# Fitting a helical minibinder to a DUF1830 domain

A binding site built largely from beta strands poses a chemical problem. Greasy side chains that benefit from burial lie beside charged and polar groups that give up water reluctantly, and a binder has to accommodate both. Our target, a DUF1830 domain-containing protein from Pleurocapsales, presents such a surface to a 93-residue helical minibinder.

Target sequence: MPLNEQVVIDQTVNNMLCYYVNSTSKTQLIQVTDDLKVYWKKIVFPQQRILFEAVPEFKLEIQNNQPENIRVTKTILCQKLKVN

Starting binder: DEEFEALEDLIFTEGFIEILRRNGLMRLYRRFLRKQNRIQNRFTDLILEILYERDDGNFELTPKTRRLYKEYMREYRRAVRRFLRRVRRRLRQ

Predicted starting complex, target first:
């Protein structure tokens, strides 16, 4: 049964649980993308943990530059963030 | 807070999830995930609005954003503790 159309990730498409920790001393703006669109953005303070669901092929992009000149400084494949 | 961080690392593991699955508690776990996501989204929106008002491109903490982060942590920790209390109650049955 379709659960809702606002959630882009369905359990039948191998949705997995991911875990990210900002282990730096700087505040980060992170976002999850599939290269076509940004699914969400979150602010992550130092040592803050984020629990989220994603498909293995999604990417977590980390930004730590100016808001007007948003620059992705690191990209992590969500498969590598799976809690397993 | 190191004790709470250790708790987080314990519950976000395949072993803990398997315990929940074997005991029929996955609906409870998914409800917790939805709650945690709602809390995170609300505070992220508030924090982003404040940071964009500064218009200086700096993500450094201010007194206002630090207060909002502390409020987020209180709500998040409460949600985690409530979830674990419910898991413990169910496992005793």
């Amino acid at each position: 049964m379709p659960l809702n159309e606002q959630v882009v990730i369905d359990q039948t498409v191998n949705n997995m649980l991911c875990y990210y920790v900002n282990s730096t001393s700087k505040t980060q703006l992170i976002q999850v993308t599939d290269d076509l669109k940004v699914y969400w953005k979150k602010i992550v303070f130092p040592q803050q943990r984020i629990l989220f669901e994603a498909v293995p092929e999604f990417k977590l992009e980390i930004q730590n530059n100016q808001p007007e000149n948003i620059r992705v400084t690191k990209t992590i494949l969500c498969q590598k963030l799976k809690v397993n | 807070d190191e004790e709470f961080e250790a708790l987080e690392d314990l519950i976000f593991t395949e072993g803990f999830i398997e315990i929940l699955r074997r005991n029929g508690l996955m609906r409870l776990y998914r409800r917790f995930l939805r709650k945690q996501n709602r809390i995170q989204n609300r505070f992220t929106d508030l924090i982003l609005e404040i940071l964009y008002e500064r218009d200086d491109g700096n993500f450094e903490l201010t007194p206002k954003t630090r207060r909002l982060y502390k409020e987020y942590m209180r709500e998040y920790r409460r949600a985690v503790r409530r979830f674990l209390r419910r898991v413990r109650r169910r496992l005793r049955q």

All structures and binding outcomes here come from computer prediction, with no laboratory measurement. At each step, a script mutates the working design, meaning the best so far. Residues belong to the binder unless labelled as the target's.

## 1. E8S and G57A

Problem: E8, in helix 1, packs against and forms a salt bridge with target R49. Loop residue G57 grazes target N65, Q66 and P67. Would E8S with G57A be an upgrade for binding?

Solution: No, a predicted downgrade, with no reliable bound pose. Losing the negative charge beside an arginine could hurt, as could restricting a glycine's flexibility.

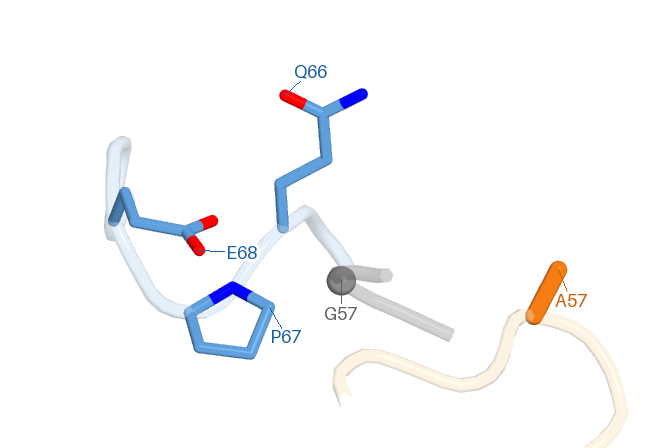
G57A, overlaid on the earlier pose near target Q66, P67 and E68, with the old side chain gray, the new one orange and target residues blue. Each close-up shows one of several predicted models, with close polar atoms joined by dashes; the text counts only contacts that most of the models share.

## 2. F12W and R30L

Problem: F12, in the loop after helix 1, rests on target Y19 and L51. R30, in helix 3, pairs with target E53. Do F12W and R30L enhance affinity?

Solution: No, predicted affinity is greatly diminished, and the placement is uncertain. Tryptophan may be too bulky, while leucine cannot keep the salt bridge.

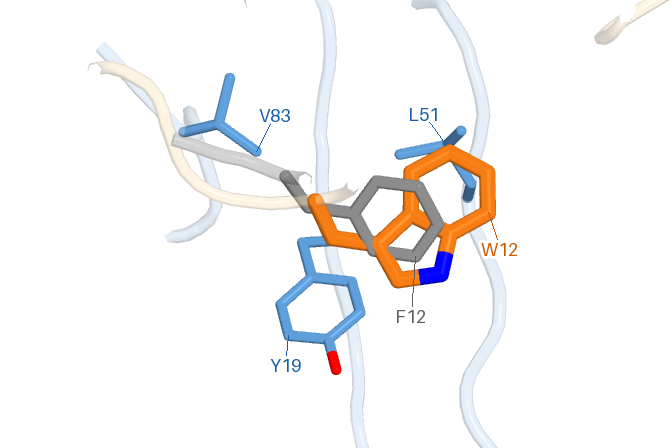
F12W, overlaid on the earlier pose beside target Y19, L51 and V83.

## 3. Y29H and L33K

Problem: In helix 3, Y29 and L33 both touch target L17, and L33 also meets target L51. Is it correct that Y29H with L33K outperforms the working design?

Solution: No, it is predicted to underperform, and no dependable complex emerges. More polar side chains probably make poor covers for these leucines.

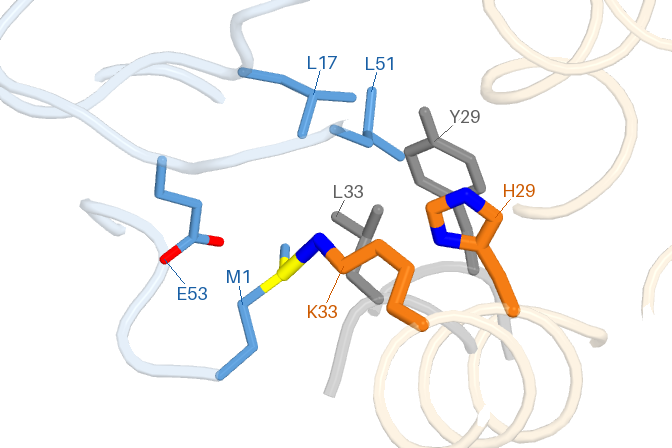
L33K and Y29H with target M1, L17, L51 and E53.

## 4. F59L and E60D

Problem: Loop residue F59 lies against target T27, L29 and N64, and its backbone hydrogen-bonds to target T27. E60 has no lasting target contact. Are F59L and E60D an improvement?

Solution: Yes, a large predicted improvement, and this becomes the working design. L59 packs against target T27, Q28 and N65, which D60 also brushes. In helix 3, Q40 trades hydrogen bonds to target I43 and Q48 for one to target K42. Smaller side chains may seat the loop better, though neither mutation can be credited separately.

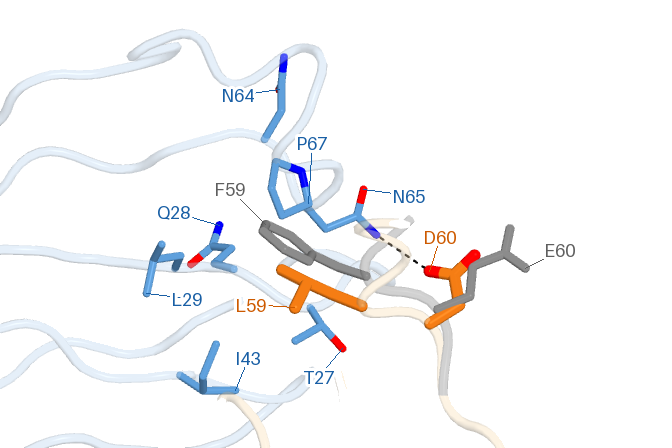
F59L and E60D among target T27, Q28, L29, N64 and N65.

## 5. L51Q

Problem: The binder's own L51, in helix 3, makes no steady contact with the target. Suppose we swap in L51Q. Is that an upgrade?

Solution: No, a steep predicted downgrade. Glutamine makes no steady contact either, but Q40 reverts to its earlier partners, and hydrogen bonds from D9 to target Y19 and from Q36 to the target L51 backbone disappear. The leucine may support the binder's own shape.

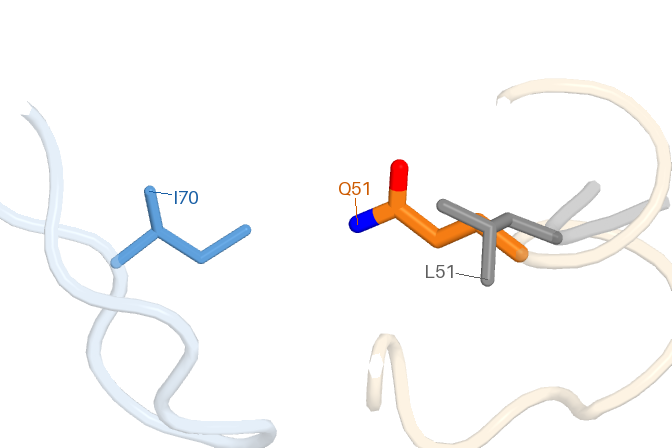
Binder mutation L51Q near target I70.

## 6. I47V

Problem: I47, in helix 3, sits against target I43 and F45. Does I47V show enhanced affinity?

Solution: No, predicted affinity is comparable, so I47 stays. Valine reaches the same partners, suggesting that this hydrophobic contact can spare a carbon.

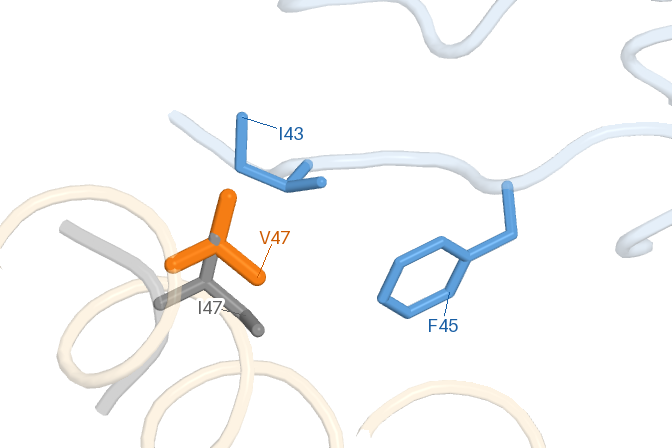
I47V beside target I43 and F45.

## 7. E8D and Y69M

Problem: E8 now only packs against target R49, while Y69, in helix 4, leans on target F45. Does E8D with Y69M outperform the working design?

Solution: No, modelled performance is on par, and neither is kept. D8 forms a salt bridge with target R49, and M69 still meets target F45. A shorter acid seems adequate at 8, and an aromatic ring unnecessary at 69.

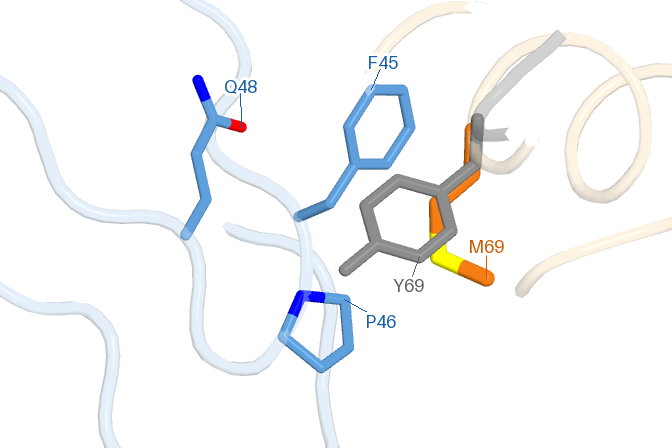
Y69M near target F45, P46 and Q48.

## 8. E8N and D55N

Problem: E8 rests on target R49, and loop residue D55 has no regular target partner. Do E8N and D55N improve binding?

Solution: No, the prediction falls far backward, without a trustworthy pose. Together with the serine and aspartate variants, this suggests that position 8 prefers an acid, although each came with another mutation.

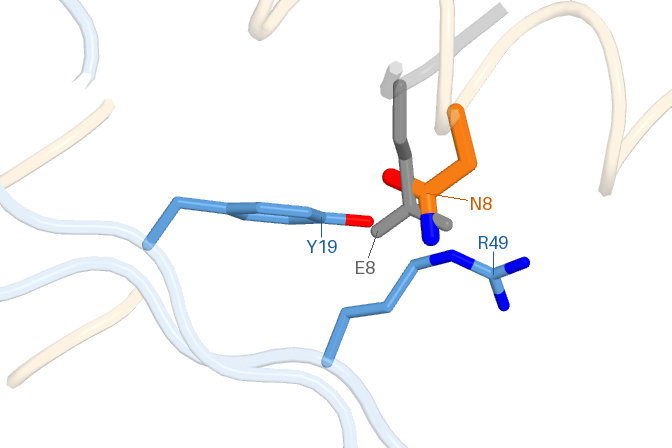
E8N with target Y19 and R49.

## 9. Q40R

Problem: Q40, in helix 3, hydrogen-bonds to target K42 and packs against target I50. Would Q40R be an upgrade?

Solution: No, a major predicted downgrade, leaving the binding mode unresolved. Arginine cannot accept a hydrogen bond from lysine, and it probably brings unwelcome bulk and positive charge.

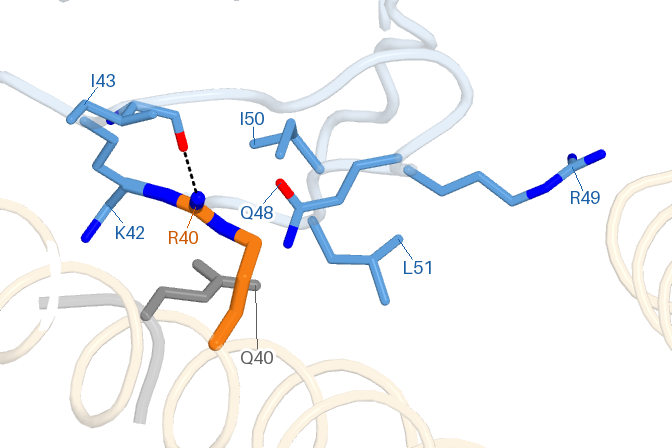
Q40R amid target K42, I43, Q48, R49 and I50.

## 10. F12Y and Y29F

Problem: F12 covers target Y19 and L51, and Y29 touches target L17. Do F12Y and Y29F enhance affinity?

Solution: No, computed affinity is comparable, and the working design stands. Both rings keep their partners, with Y12 also reaching target R49 and F29 reaching target L51. The six-membered ring seems to matter more than the hydroxyl.

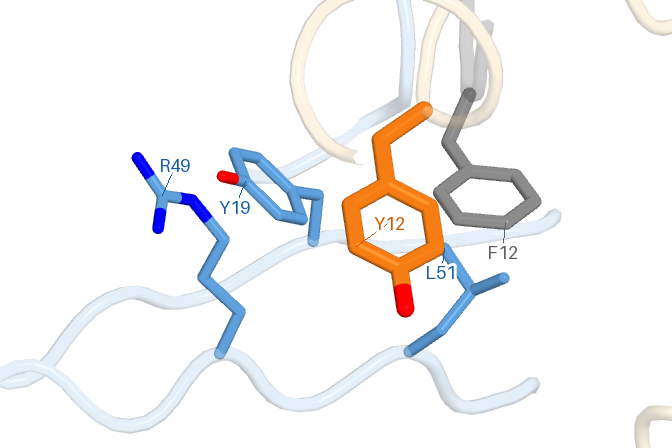
F12Y against target Y19, R49 and L51.

## 11. Q40L and G57P

Problem: Q40 engages target K42 and I50, while G57 skims target N65. Is it correct that Q40L with G57P binds better?

Solution: No, it is predicted to underperform badly. L40 packs against target K42 and I50, and P57 meets target P67, but the hydrogen bonds from positions 40 and 37 to target K42 are lost. As with Q40R, the lysine may miss its acceptor, though proline could also strain the loop.

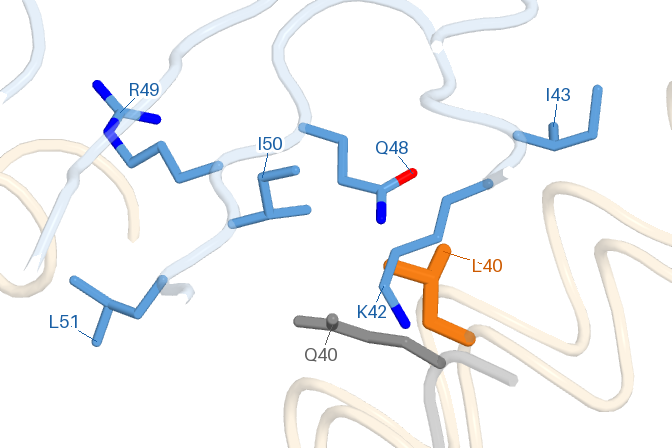
Q40L amid target K42, I43, Q48 and I50.

## 12. F12N and L33Q

Problem: F12 lies on target Y19 and L51, and L33 on target L17 and L51. Are F12N and L33Q an improvement?

Solution: No, a big predicted setback, with no convincing docked arrangement. Polar amides likely cannot replace the hydrophobic cover over this patch.

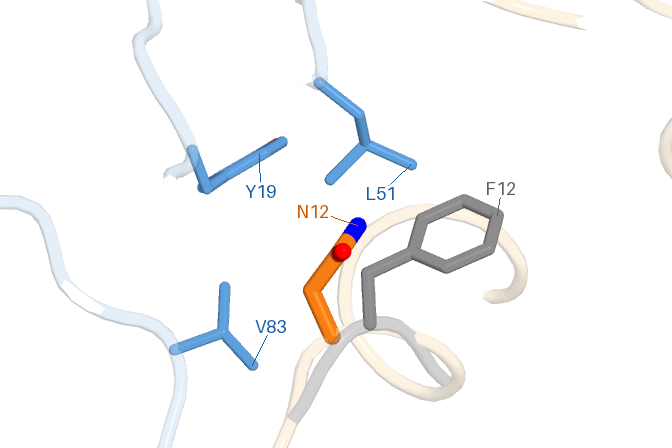
F12N near target Y19, L51 and V83.

## 13. T13Y and G57L

Problem: Loop residue T13 lightly touches target V83 and N84, as G57 does target N65. Suppose we introduce T13Y and G57L. Does binding get an upgrade?

Solution: No, a severe predicted downgrade. Y13 finds no stable partner, and L57 reaches target I70. Meanwhile E5, in helix 1, loses its packing and salt bridge with target R49. The added bulk may shift the binder.

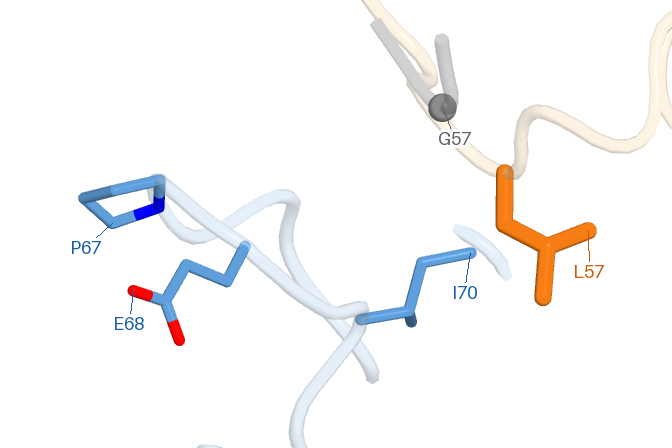
G57L near target P67, E68 and I70.

## 14. E5V and L59I

Problem: E5 packs and pairs with target R49, and L59 contacts target T27, Q28 and N65. Do E5V and L59I enhance affinity?

Solution: No, predicted affinity is comparable, so neither carries forward. V5 keeps the packing and hydrogen-bonds to target R49 through its backbone, while I59 retains only target T27. E8 gains a salt bridge to the arginine, perhaps compensating for the missing acid.

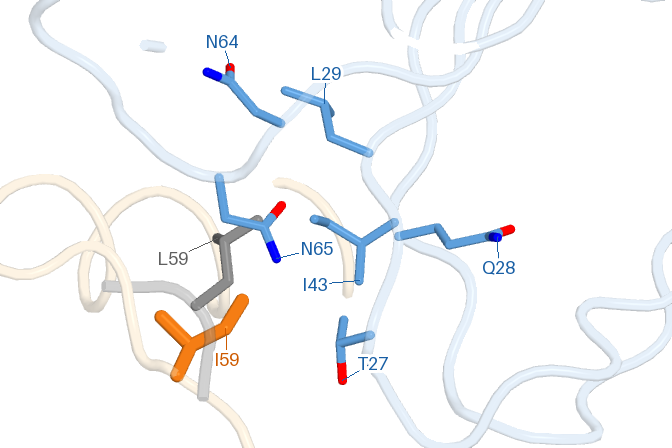
L59I with target T27, Q28, L29 and N65.

## 15. D9V

Problem: D9, in helix 1, hydrogen-bonds to target Y19 and forms a salt bridge with target R49. Does D9V outperform the working design?

Solution: No, it is predicted to underperform by a wide margin. Valine holds neither partner. The salt bridge is probably the greater loss, since steps 7, 10 and 14 shed the hydrogen bond without an overall penalty.

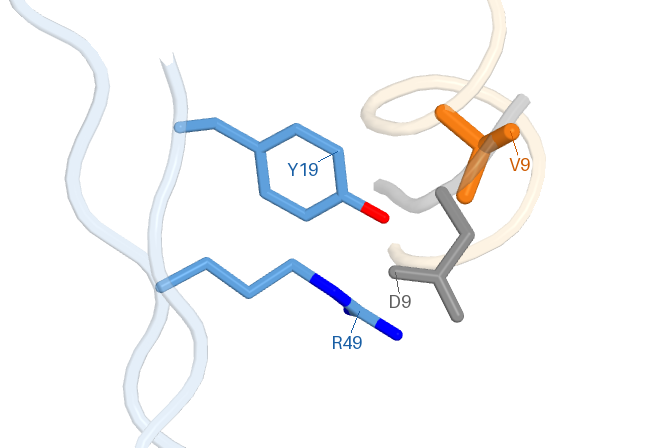
D9V beside target Y19 and R49.

## 16. F43Y

Problem: F43, in helix 3, has no persistent contact with the target. Is F43Y an improvement?

Solution: Yes, a predicted improvement, and it joins the working design. Y43 also stays off the target, while Q40 gains packing against target K42 and Y72 against target F45. The effect is presumably indirect, and these contacts do not establish its cause.

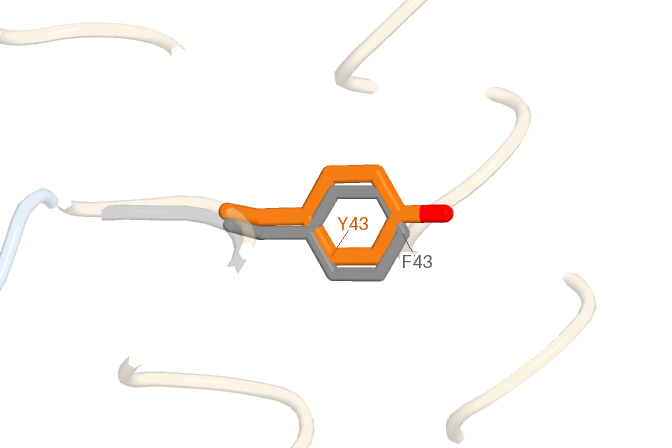
F43Y, with no target residue close enough to draw.

## 17. E14G and Y69G

Problem: E14, in helix 2, shares a backbone hydrogen bond with target N84, and Y69 rests on target F45. Would E14G with Y69G be an upgrade?

Solution: Yes, a predicted upgrade, and both carry forward. G14 only grazes target V83 and N84, and G69 barely reaches target F45. However, M73 now packs against target F45, Y72 hydrogen-bonds to the target I43 backbone, and L48 meets target L29. Removing bulk may let helix 4 settle differently, though the two mutations' effects cannot be separated.

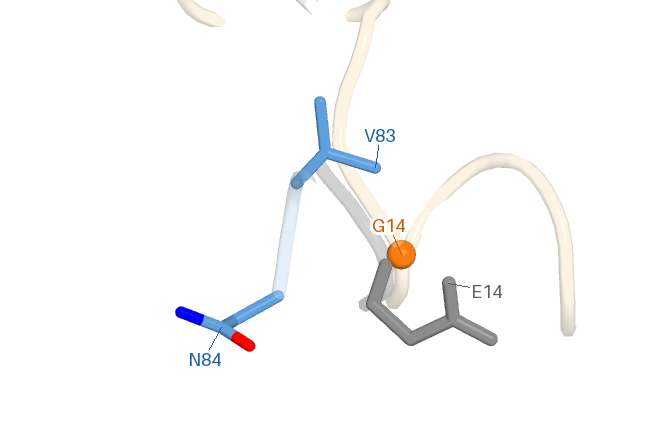
E14G near target V83 and N84.

## 18. L33R and G57K

Problem: L33 now packs against target L51 and E53, and G57 brushes target N65, Q66 and N69. Do L33R and G57K enhance affinity?

Solution: No, predicted affinity is diminished despite new bonds. R33 packs against target L51 and hydrogen-bonds to its backbone, while Q36 loses its bond there. K57 forms a backbone hydrogen bond with target Q66 and a salt bridge with target E68. These gains may not repay burying a charge or giving up glycine's flexibility.

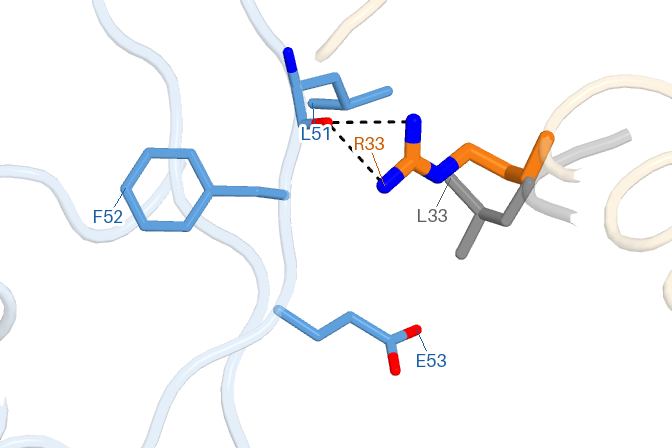
L33R beside target L51, F52 and E53.

## 19. L10V and D55R

Problem: Neither L10, in helix 1, nor loop residue D55 steadily touches the target. Does L10V with D55R outperform the working design?

Solution: No, modelled performance is on par, and neither is kept. Both new side chains remain off the interface. Tolerance of this charge reversal points to E8N as the likelier cause of the loss in step 8.

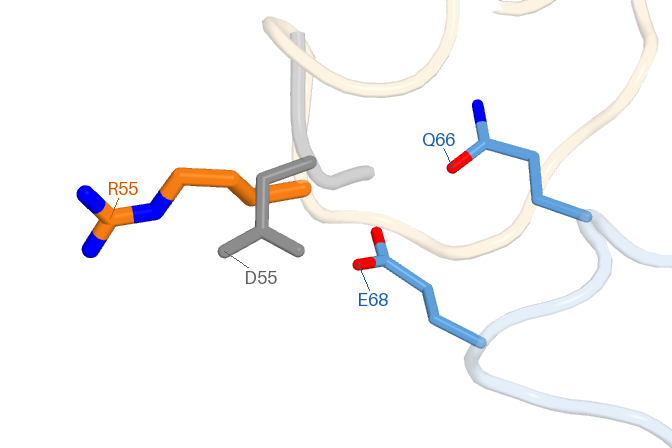
D55R near target Q66 and E68.

## What this target wants

The best design comes from step 17 and carries E14G, F43Y, F59L, E60D and Y69G. It is predicted to bind far better than the start, with a confidently modelled interface.

Final binder: DEEFEALEDLIFTGGFIEILRRNGLMRLYRRFLRKQNRIQNRYTDLILEILYERDDGNLDLTPKTRRLGKEYMREYRRAVRRFLRRVRRRLRQ

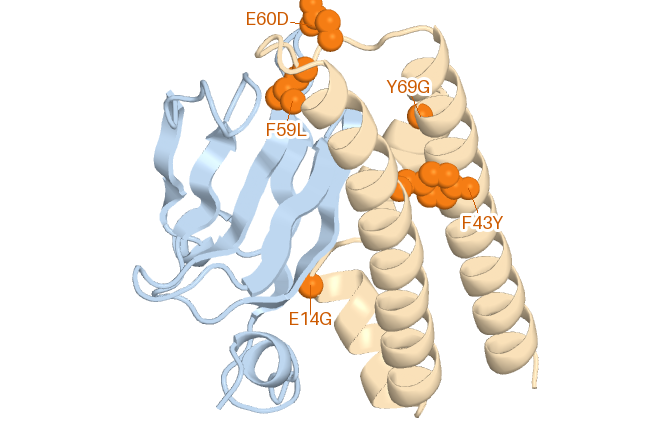
The final complex, with the target pale blue, the binder pale orange and side chains that differ from the start shown as orange spheres.

The predictions favor acids facing target R49, especially D9 and probably position 8, and a neutral hydrogen-bond acceptor, Q40, facing target K42 alongside N37. Over target L17, Y19 and L51, they favor phenylalanine or tyrosine at 12 and 29, with leucine at 33. Hydrophobic side chains at 47 and 48 cover target I43, Y72 and M73 cover target F45, and an aliphatic residue at 59 meets target T27. Tyrosine at 43 and leucine at 51 appear to help indirectly, and the glycines at 14 and 69 are favored as a pair.

The predictions argue against valine at 9, arginine or leucine at 40, and glutamine at binder position 51. They also disfavor tryptophan or asparagine at 12, histidine at 29, polar residues at 33 and replacement of G57. Apart from D9V, Q40R and L51Q, these warnings rest on paired mutations and are less certain.